# Reading an Antibody Interface, One Mutation at a Time

## The target and its site

What does this target offer an antibody? It is an EfeO-type cupredoxin-like domain-containing protein from Gammaproteobacteria, and cupredoxin folds are typically compact β-sandwiches. The sequence below may be one domain of it.

Target sequence: MGLIAGLSLGLSFPLHADNLPGFSLTAKDGRFLPEQIDIPAGQKVRLVVKNEGPGPEEFESSALNREKVILPGKSAEIFIGPLKPGTYDFYGEFHPQTARGRIVAR

The site combines strands and loops with three kinds of surface. One is acidic: E58, E60, E67, D89 and E93. One is nonpolar, with P54, P56, V69, L71, P72, F90, Y91, F94 and P96. The third is basic, at R100 and R102. A binder therefore has to match charge in some places and bury greasy surface in others.

The binder is an antibody Fv, with residues numbered sequentially along each chain.

Starting design, heavy then light: VH: QVQLQQPGSELVRPGASVKLSCKASGYDFLYELMHWVKQRPGQGLEWIGNIFPVVGYTNYNEKFKRKATLTVDTSSNTAYMELSSLTSEDSAVYFCTVKKFAYWGQGTSVTVSS VL: DVVMTQTPLSLPVSLGDQASISCRSSQSFVDSFFQPLIHWYLQKPGQSPKLLIYKASKRDSGVPDRFSGSGSGTDFTLKISRVEAEDLGVYFCSQFGRIPATFGGGTKLEIK

The structures and the binding outcomes alike are computational estimates from predicted interfaces; nothing here has been measured. Each mutant is compared with the template, the best design so far, and replaces it only if it is predicted to be better.

## Heavy CDR-H2 and the light-chain loops

Heavy F52 packs against target P56, V69 and F94, while light F34 lies against target P96 and R100. What happens when both shrink, as F52L and F34N? The mutant is computed to be unfavorable, so the template stays. The model gives no dependable contacts for either new residue. One plausible reason is that polar asparagine is a poor substitute for an aromatic ring beside P96.

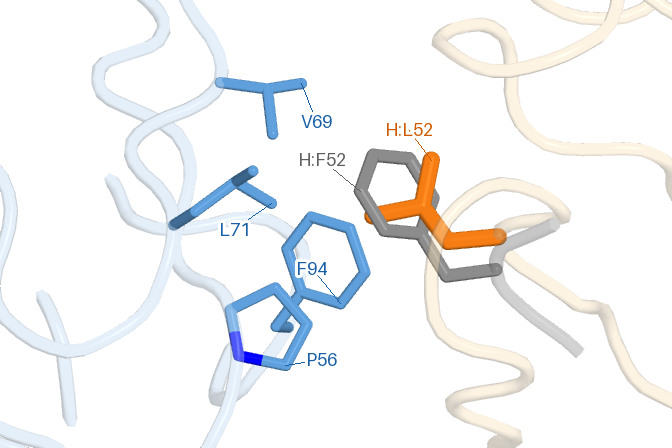
Heavy F52L beside target P56, V69, L71 and F94, with the old side chain in gray, the new one in orange and the target in blue. Each close-up shows one of several predicted models, with close polar atoms joined by dashes; a bond that most other predictions lack is treated as absent in the text.

Could position 52 take a charge instead? This mutant joins heavy F52R to light D31E and light F96M. In the template, F52 has the nonpolar contacts just described, light D31 forms a salt bridge with target R100, and light F96 only grazes target P96. The combination is predicted to be deleterious, and the template is unchanged. No new contact can be placed reliably. Arginine's charge probably sits badly among P56, V69 and F94, though the three mutations cannot be separated.

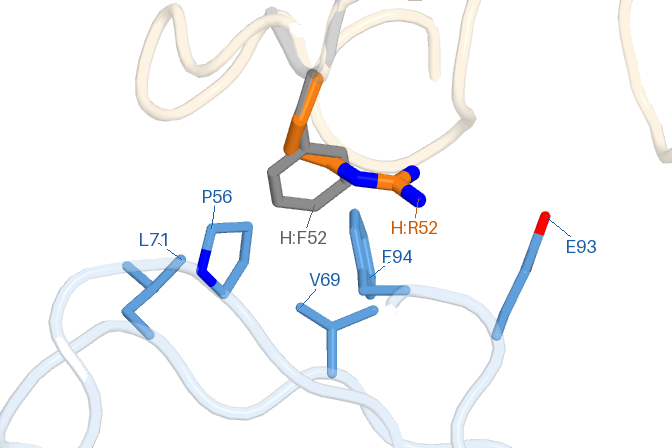
Heavy F52R laid onto the earlier design's pose, near target P56, V69, L71, E93 and F94.

Now consider four changes at once: heavy L33F, Y57S and K100I, with light F33L. Heavy L33 packs on target E93 and F94, and heavy Y57 on G55 and P56. Heavy K100 forms salt bridges with E60, E67 and E93, and light F33 lies along R100, G101 and R102. Does the interface tolerate this? By the model, the mutant is less likely to bind, and it is set aside. Its contacts are not resolved with confidence. The loss of lysine's positive charge opposite three glutamates is a likely contributor.

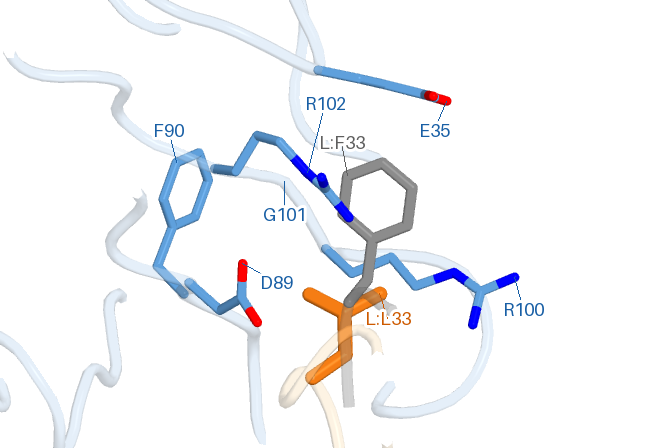
Light F33L with target E35, D89, F90, R100, G101 and R102.

## Light CDR-L3 over P96, Q97 and R100

Light G97 brushes target P96 and Q97, and light I99 brushes F94. Would longer side chains, G97E and I99M, find more to hold? The pair is expected to be a weaker binder than the template, which remains in place. Neither new residue has a trustworthy set of contacts, so the model offers no structural explanation.

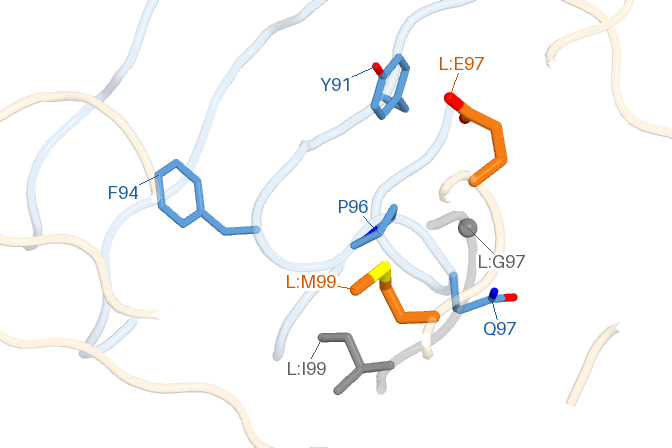
Light G97E and I99M near target Y91, F94, P96 and Q97.

Keep G97E, but pair it with light A101F, at a position where alanine has no steady contact with the target. Does the partner matter? This mutant is computed to be highly favorable and becomes the new template. Light E97 now forms a salt bridge with target R100 and packs on it, and shares a backbone-to-backbone hydrogen bond with Q97. Light F101 packs on P96. Opposite charges and added nonpolar surface plausibly both help, but neither mutation is tested alone.

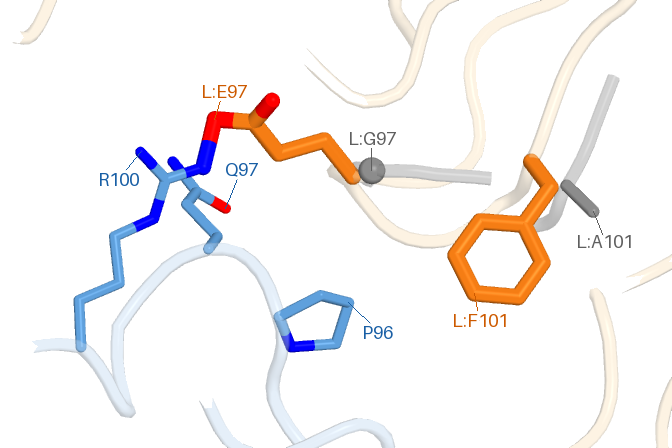
Light G97E and A101F with target P96, Q97 and R100.

## The acidic patch and the aromatic edge

What if charge is removed at both ends of the interface? This mutant carries heavy L33W and K100S with light F33Y and E97Q. Heavy L33 touches target E93 and F94; heavy K100 pairs with E60, E67 and E93; light F33 packs on T87 and R102; and light E97 has its contacts with Q97 and R100. The result is predicted to be strongly deleterious, so the template holds. No dependable contacts emerge. Serine and glutamine are both neutral, so losing the salt bridges probably hurts.

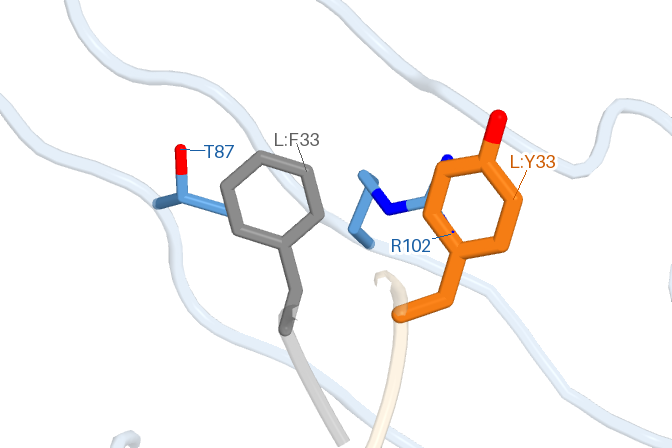
Light F33Y laid onto the earlier design's pose, near target T87 and R102.

Can branched aliphatics do the work in CDR-H2? Heavy F52I and V55I are joined by light R98L. Here F52 packs on target P56, V69 and F94, V55 on P56, and R98 on Q97. By the model, this mutant is far less likely to bind, and the template is kept. Yet many contacts survive: I52 still meets P56 and F94, I55 adds L71 and P72 to P56, and L98 stays on Q97. Elsewhere, light F33 loses T87 and light E97 no longer packs on R100. These modest shifts do not explain so large a drop.

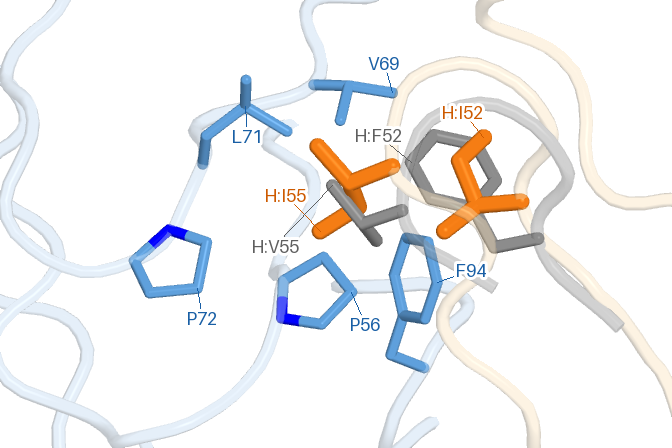
Heavy F52I and V55I around target P56, V69, L71, P72 and F94.

Is an aromatic ring a fair trade for lysine? Heavy K100Y removes the residue that bridges target E60, E67 and E93, and heavy Y31G accompanies it, at a position that only skims V69 and L71. The mutant is expected to be a much weaker binder, leaving the template as it was. Neither replacement has a reliable placement. Tyrosine is neutral, so it cannot replace lysine's charge pairing, which is probably part of the problem.

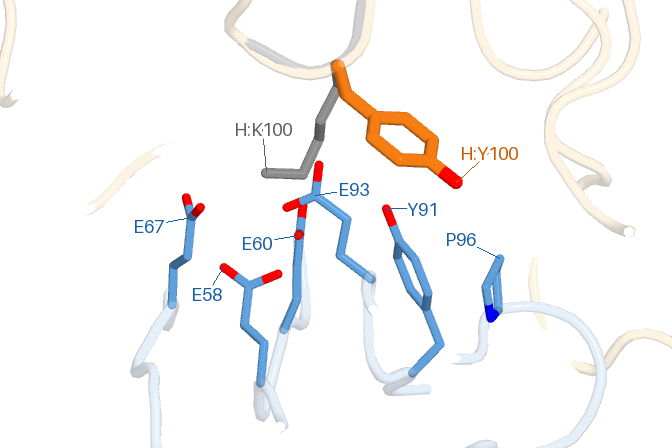
Heavy K100Y laid onto the earlier design's pose, near target E58, E60, E67, Y91, E93 and P96.

Next, swap character at two neighbors: heavy L33Y and Y57I. Heavy L33 rests on target E93 and F94, and heavy Y57 on G55, P56 and F94. Can aromatic and aliphatic trade places? The swap is computed to be very unfavorable and is not carried forward. The new contacts are unclear. Isoleucine lacks the ring that tyrosine sets against P56 and F94, a possible cause, but L33Y may matter just as much.

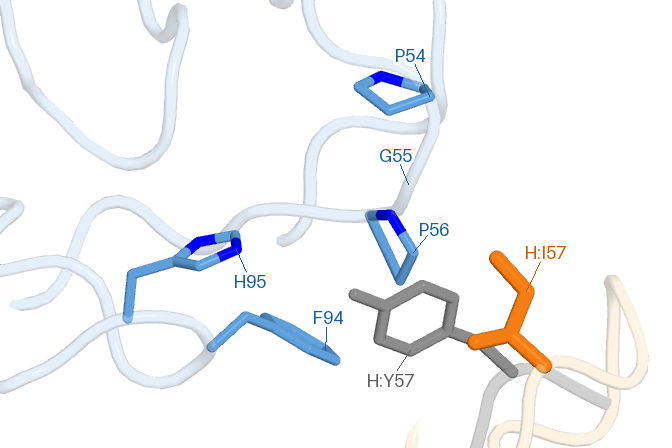
Heavy Y57I near target P54, G55, P56, F94 and H95.

## CDR-H2 and CDR-L1 together

Heavy F52L returns, this time with light F33Y. Before the change, F52 packs on target P56, V69 and F94, and light F33 on T87 and R102. Does a new partner change the answer? It does: the mutant is predicted to be beneficial, and both mutations enter the template. The contacts do not show why. Leucine keeps P56 and F94 but gives up V69, tyrosine keeps T87 and R102, and light E97 stops packing on R100.

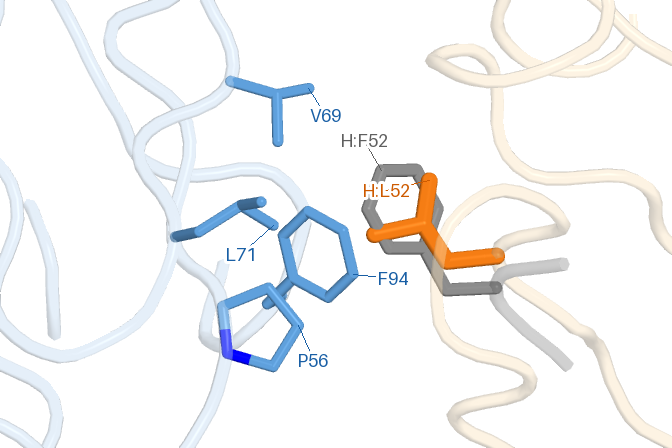
Heavy F52L beside target P56, V69, L71 and F94.

With leucine at heavy 52, is there room for something bigger? This mutant has heavy L52Y plus light Y33W, F96Y and R98L. Heavy L52 packs on target P56 and F94, light Y33 on T87 and R102, and light R98 on Q97, while light F96 barely reaches P96. The model expects a far weaker binder, and the template stands. None of the four has a firm predicted contact. The larger side chains at heavy 52 and light 33 may crowd the site, but that is only an inference from size.

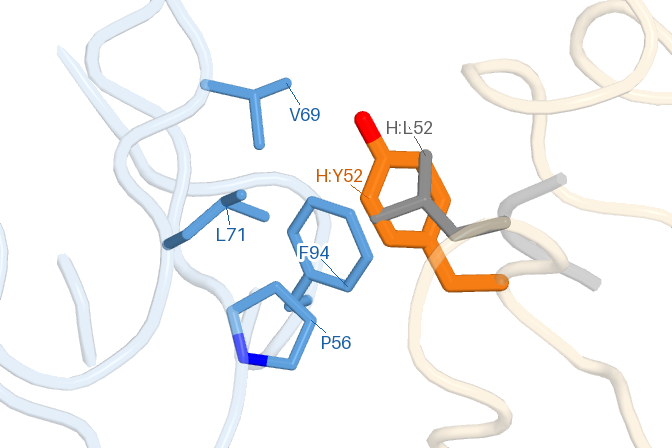
Heavy L52Y near target P56, V69, L71 and F94.

What about a larger ring at heavy 57? Y57W comes with light S32K, Q35I and A56V. Heavy Y57 packs on target P56 and F94, light Q35 only skims D89, and light S32 and A56 have no steady contact. The mutant is more likely to bind, by the model, and becomes the template. W57 keeps P56 and F94, and the backbone of I35 hydrogen-bonds to D89. K32 and V56 still touch nothing steadily. Elsewhere, heavy Y31 gains L71, light K55 gains a salt bridge with D89, heavy E32 is no longer close to like-charged E93, and light Y33 loses T87. The new charge pair may help, but the credit cannot be divided.

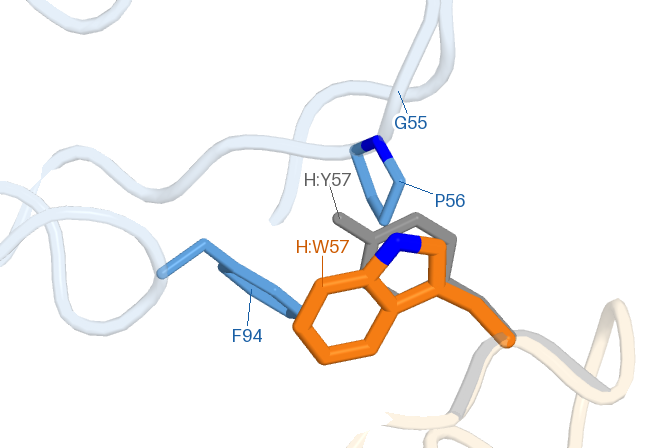
Heavy Y57W with target G55, P56 and F94.

## The rim: heavy Y31 and light R98

Heavy Y31 now packs on target V69 and L71, and light R98 on Q97. Would Y31L and R98Q serve as well? The pair is computed to be unfavorable, so neither is adopted. L31 keeps V69 but loses L71, while Q98 still packs on Q97. Leucine's smaller side chain may account for the lost contact, though R98Q could also contribute.

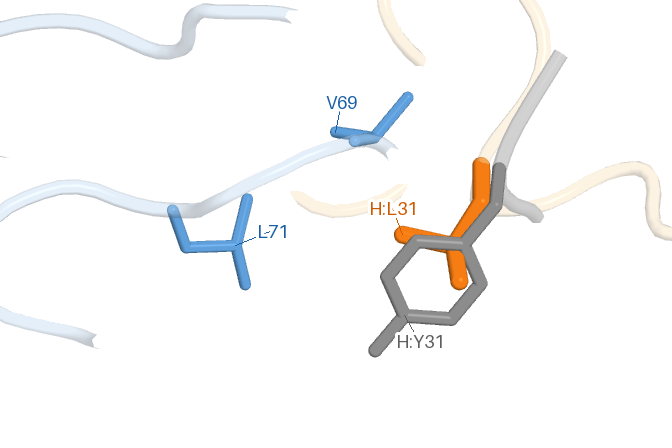
Heavy Y31L near target V69 and L71.

## The light-chain aromatics near D89 and R100

How much does light Y33 contribute? Y33G removes its side chain, which packs on target R102, and light F96W enlarges a residue that hardly meets P96. The mutant is predicted to be deleterious, and the template is retained. G33 touches nothing steadily, W96 still only grazes P96, and light F34 loses D89. Glycine has no side chain to pack on R102, which fits the result.

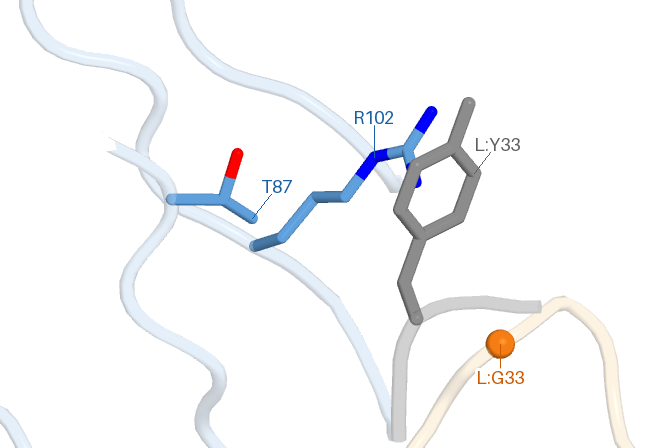
Light Y33G near target T87 and R102.

Now four light-chain changes: F34N, D60A, E97D and R98Q. Light F34 packs on target D89, Y91 and R100; D60 has no steady contact; E97 has its hydrogen bond to Q97 and salt bridge with R100; and R98 packs on Q97. Can the site absorb them all? By the model, this mutant is much less likely to bind, and the template persists. D97 keeps both of its predecessor's interactions, Q98 keeps Q97, and A60 remains without contact, but N34 hardly touches D89. K32 gains a salt bridge with target E35, and Y33 gains R100 and G101; against that, I35 and K55 lose their bonds to D89. Replacing an aromatic with a small polar residue is a plausible part of the cost.

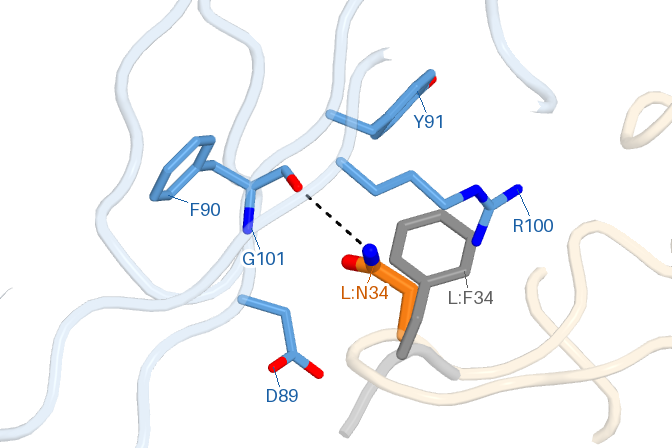
Light F34N around target D89, F90, Y91, R100 and G101.

Would asparagine fare better in other company? Light F34N and R98Q now join heavy W57Y. The old residues pack on target D89, Y91 and R100 (F34), Q97 (R98), and P56 and F94 (W57). The mutant is expected to be a far weaker binder, and the template is kept. This time N34 packs on D89 and R100, and its side chain hydrogen-bonds to the backbone of F90. Y57 and Q98 keep their predecessors' contacts. The loss of F34's aromatic contact with Y91 may matter, but the preserved contacts leave much unexplained.

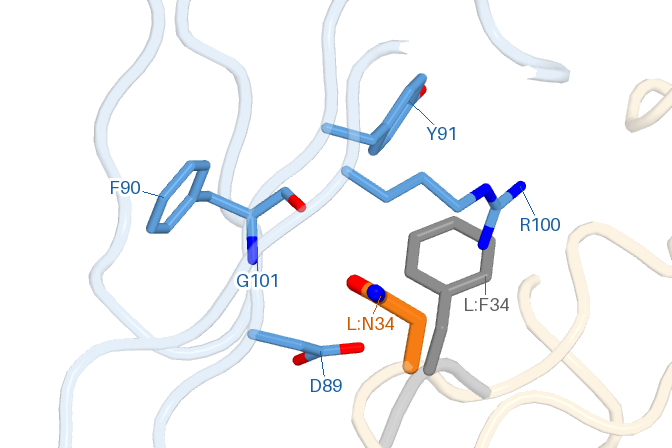
Light F34N with target D89, F90, Y91, R100 and G101.

## CDR-H3 and the E93–P96 ridge

Finally, can the edges be filled? Heavy V55I and F101R combine with light I99Y. Heavy V55 packs on target L71, while heavy F101 and light I99 have no steady contact. The mutant is predicted to be beneficial, and all three mutations are adopted. I55 packs on P56 and L71, R101 forms a salt bridge with E93, and the side chain of Y99 hydrogen-bonds to the backbone of F94 and packs on P96. Heavy W57 gains G55, while heavy K100 gives up E93 and light I35 loses its bond to D89. Arginine's charge suits E93, a likely help, though the three mutations are not separated.

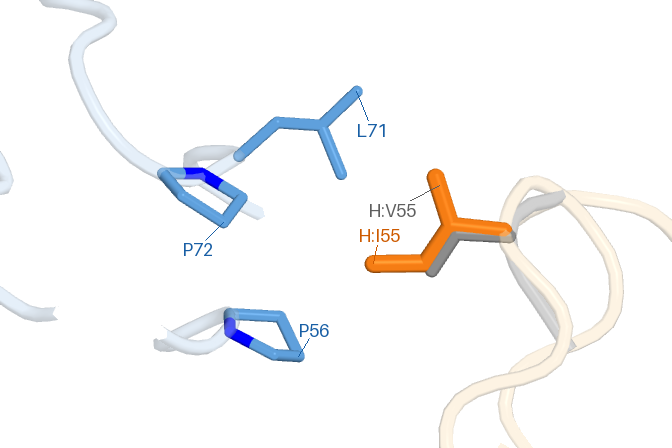
Heavy V55I near target P56, L71 and P72.

This last mutant is the best design overall, and is predicted to be a far stronger binder than the starting one.

Final design, heavy then light: VH: QVQLQQPGSELVRPGASVKLSCKASGYDFLYELMHWVKQRPGQGLEWIGNILPVIGWTNYNEKFKRKATLTVDTSSNTAYMELSSLTSEDSAVYFCTVKKRAYWGQGTSVTVSS VL: DVVMTQTPLSLPVSLGDQASISCRSSQSFVDKYFIPLIHWYLQKPGQSPKLLIYKVSKRDSGVPDRFSGSGSGTDFTLKISRVEAEDLGVYFCSQFERYPFTFGGGTKLEIK

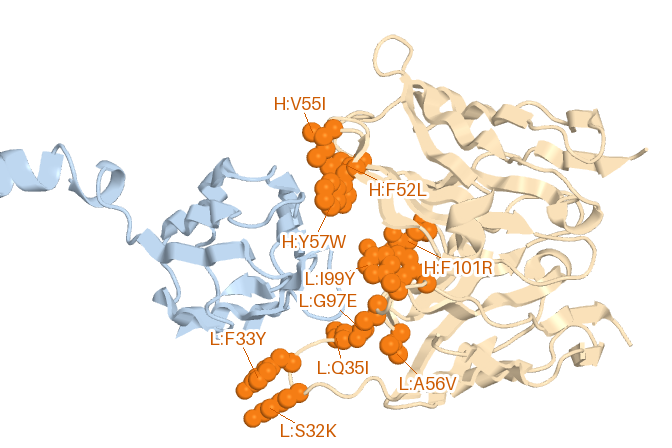
The whole final complex, with the target in pale blue, the binder in pale orange and side chains that differ from the start as orange spheres.

## What this target wants from a binder

So what do the predictions favor? Every mutant here carries at least two mutations, so these are leanings, not proofs.

Against the acidic patch, they favor positive charge. Heavy K100 reaches E58, E60 and E67 in the final model, and the mutants replacing it with isoleucine, serine or tyrosine all fare worse. Heavy R101 adds a partner for E93. Across the site, R100 calls for negative charge: light D31 and E97 both pair with it. Glutamate at 97 appears in one losing and one winning combination, and the mutants changing it to glutamine or aspartate lose.

Along P56, L71 and F94, nonpolar side chains are favored. Heavy L33 is best left alone, since mutants with phenylalanine, tryptophan or tyrosine there all lose. Heavy 52 currently suits leucine, though that mutation also loses once in other company. Heavy 57 favors an aromatic, with tryptophan in the best design and serine and isoleucine only in losing mutants. Heavy V55I has one loss and one win, so its value is unsettled.

On the light chain, keep F34, because asparagine loses in all three combinations. Tyrosine at 33 is in the best design, though it too has lost in other company. Y99 and F101 cover P96, and R98 is worth keeping, since the mutants with leucine or glutamine there all lose.

What should be avoided? Neutral residues facing the glutamates, charge at heavy 52, and small polar replacements for the aromatics. Above all, do not trust a contact count alone: several mutants keep most of their contacts and are still predicted to bind worse.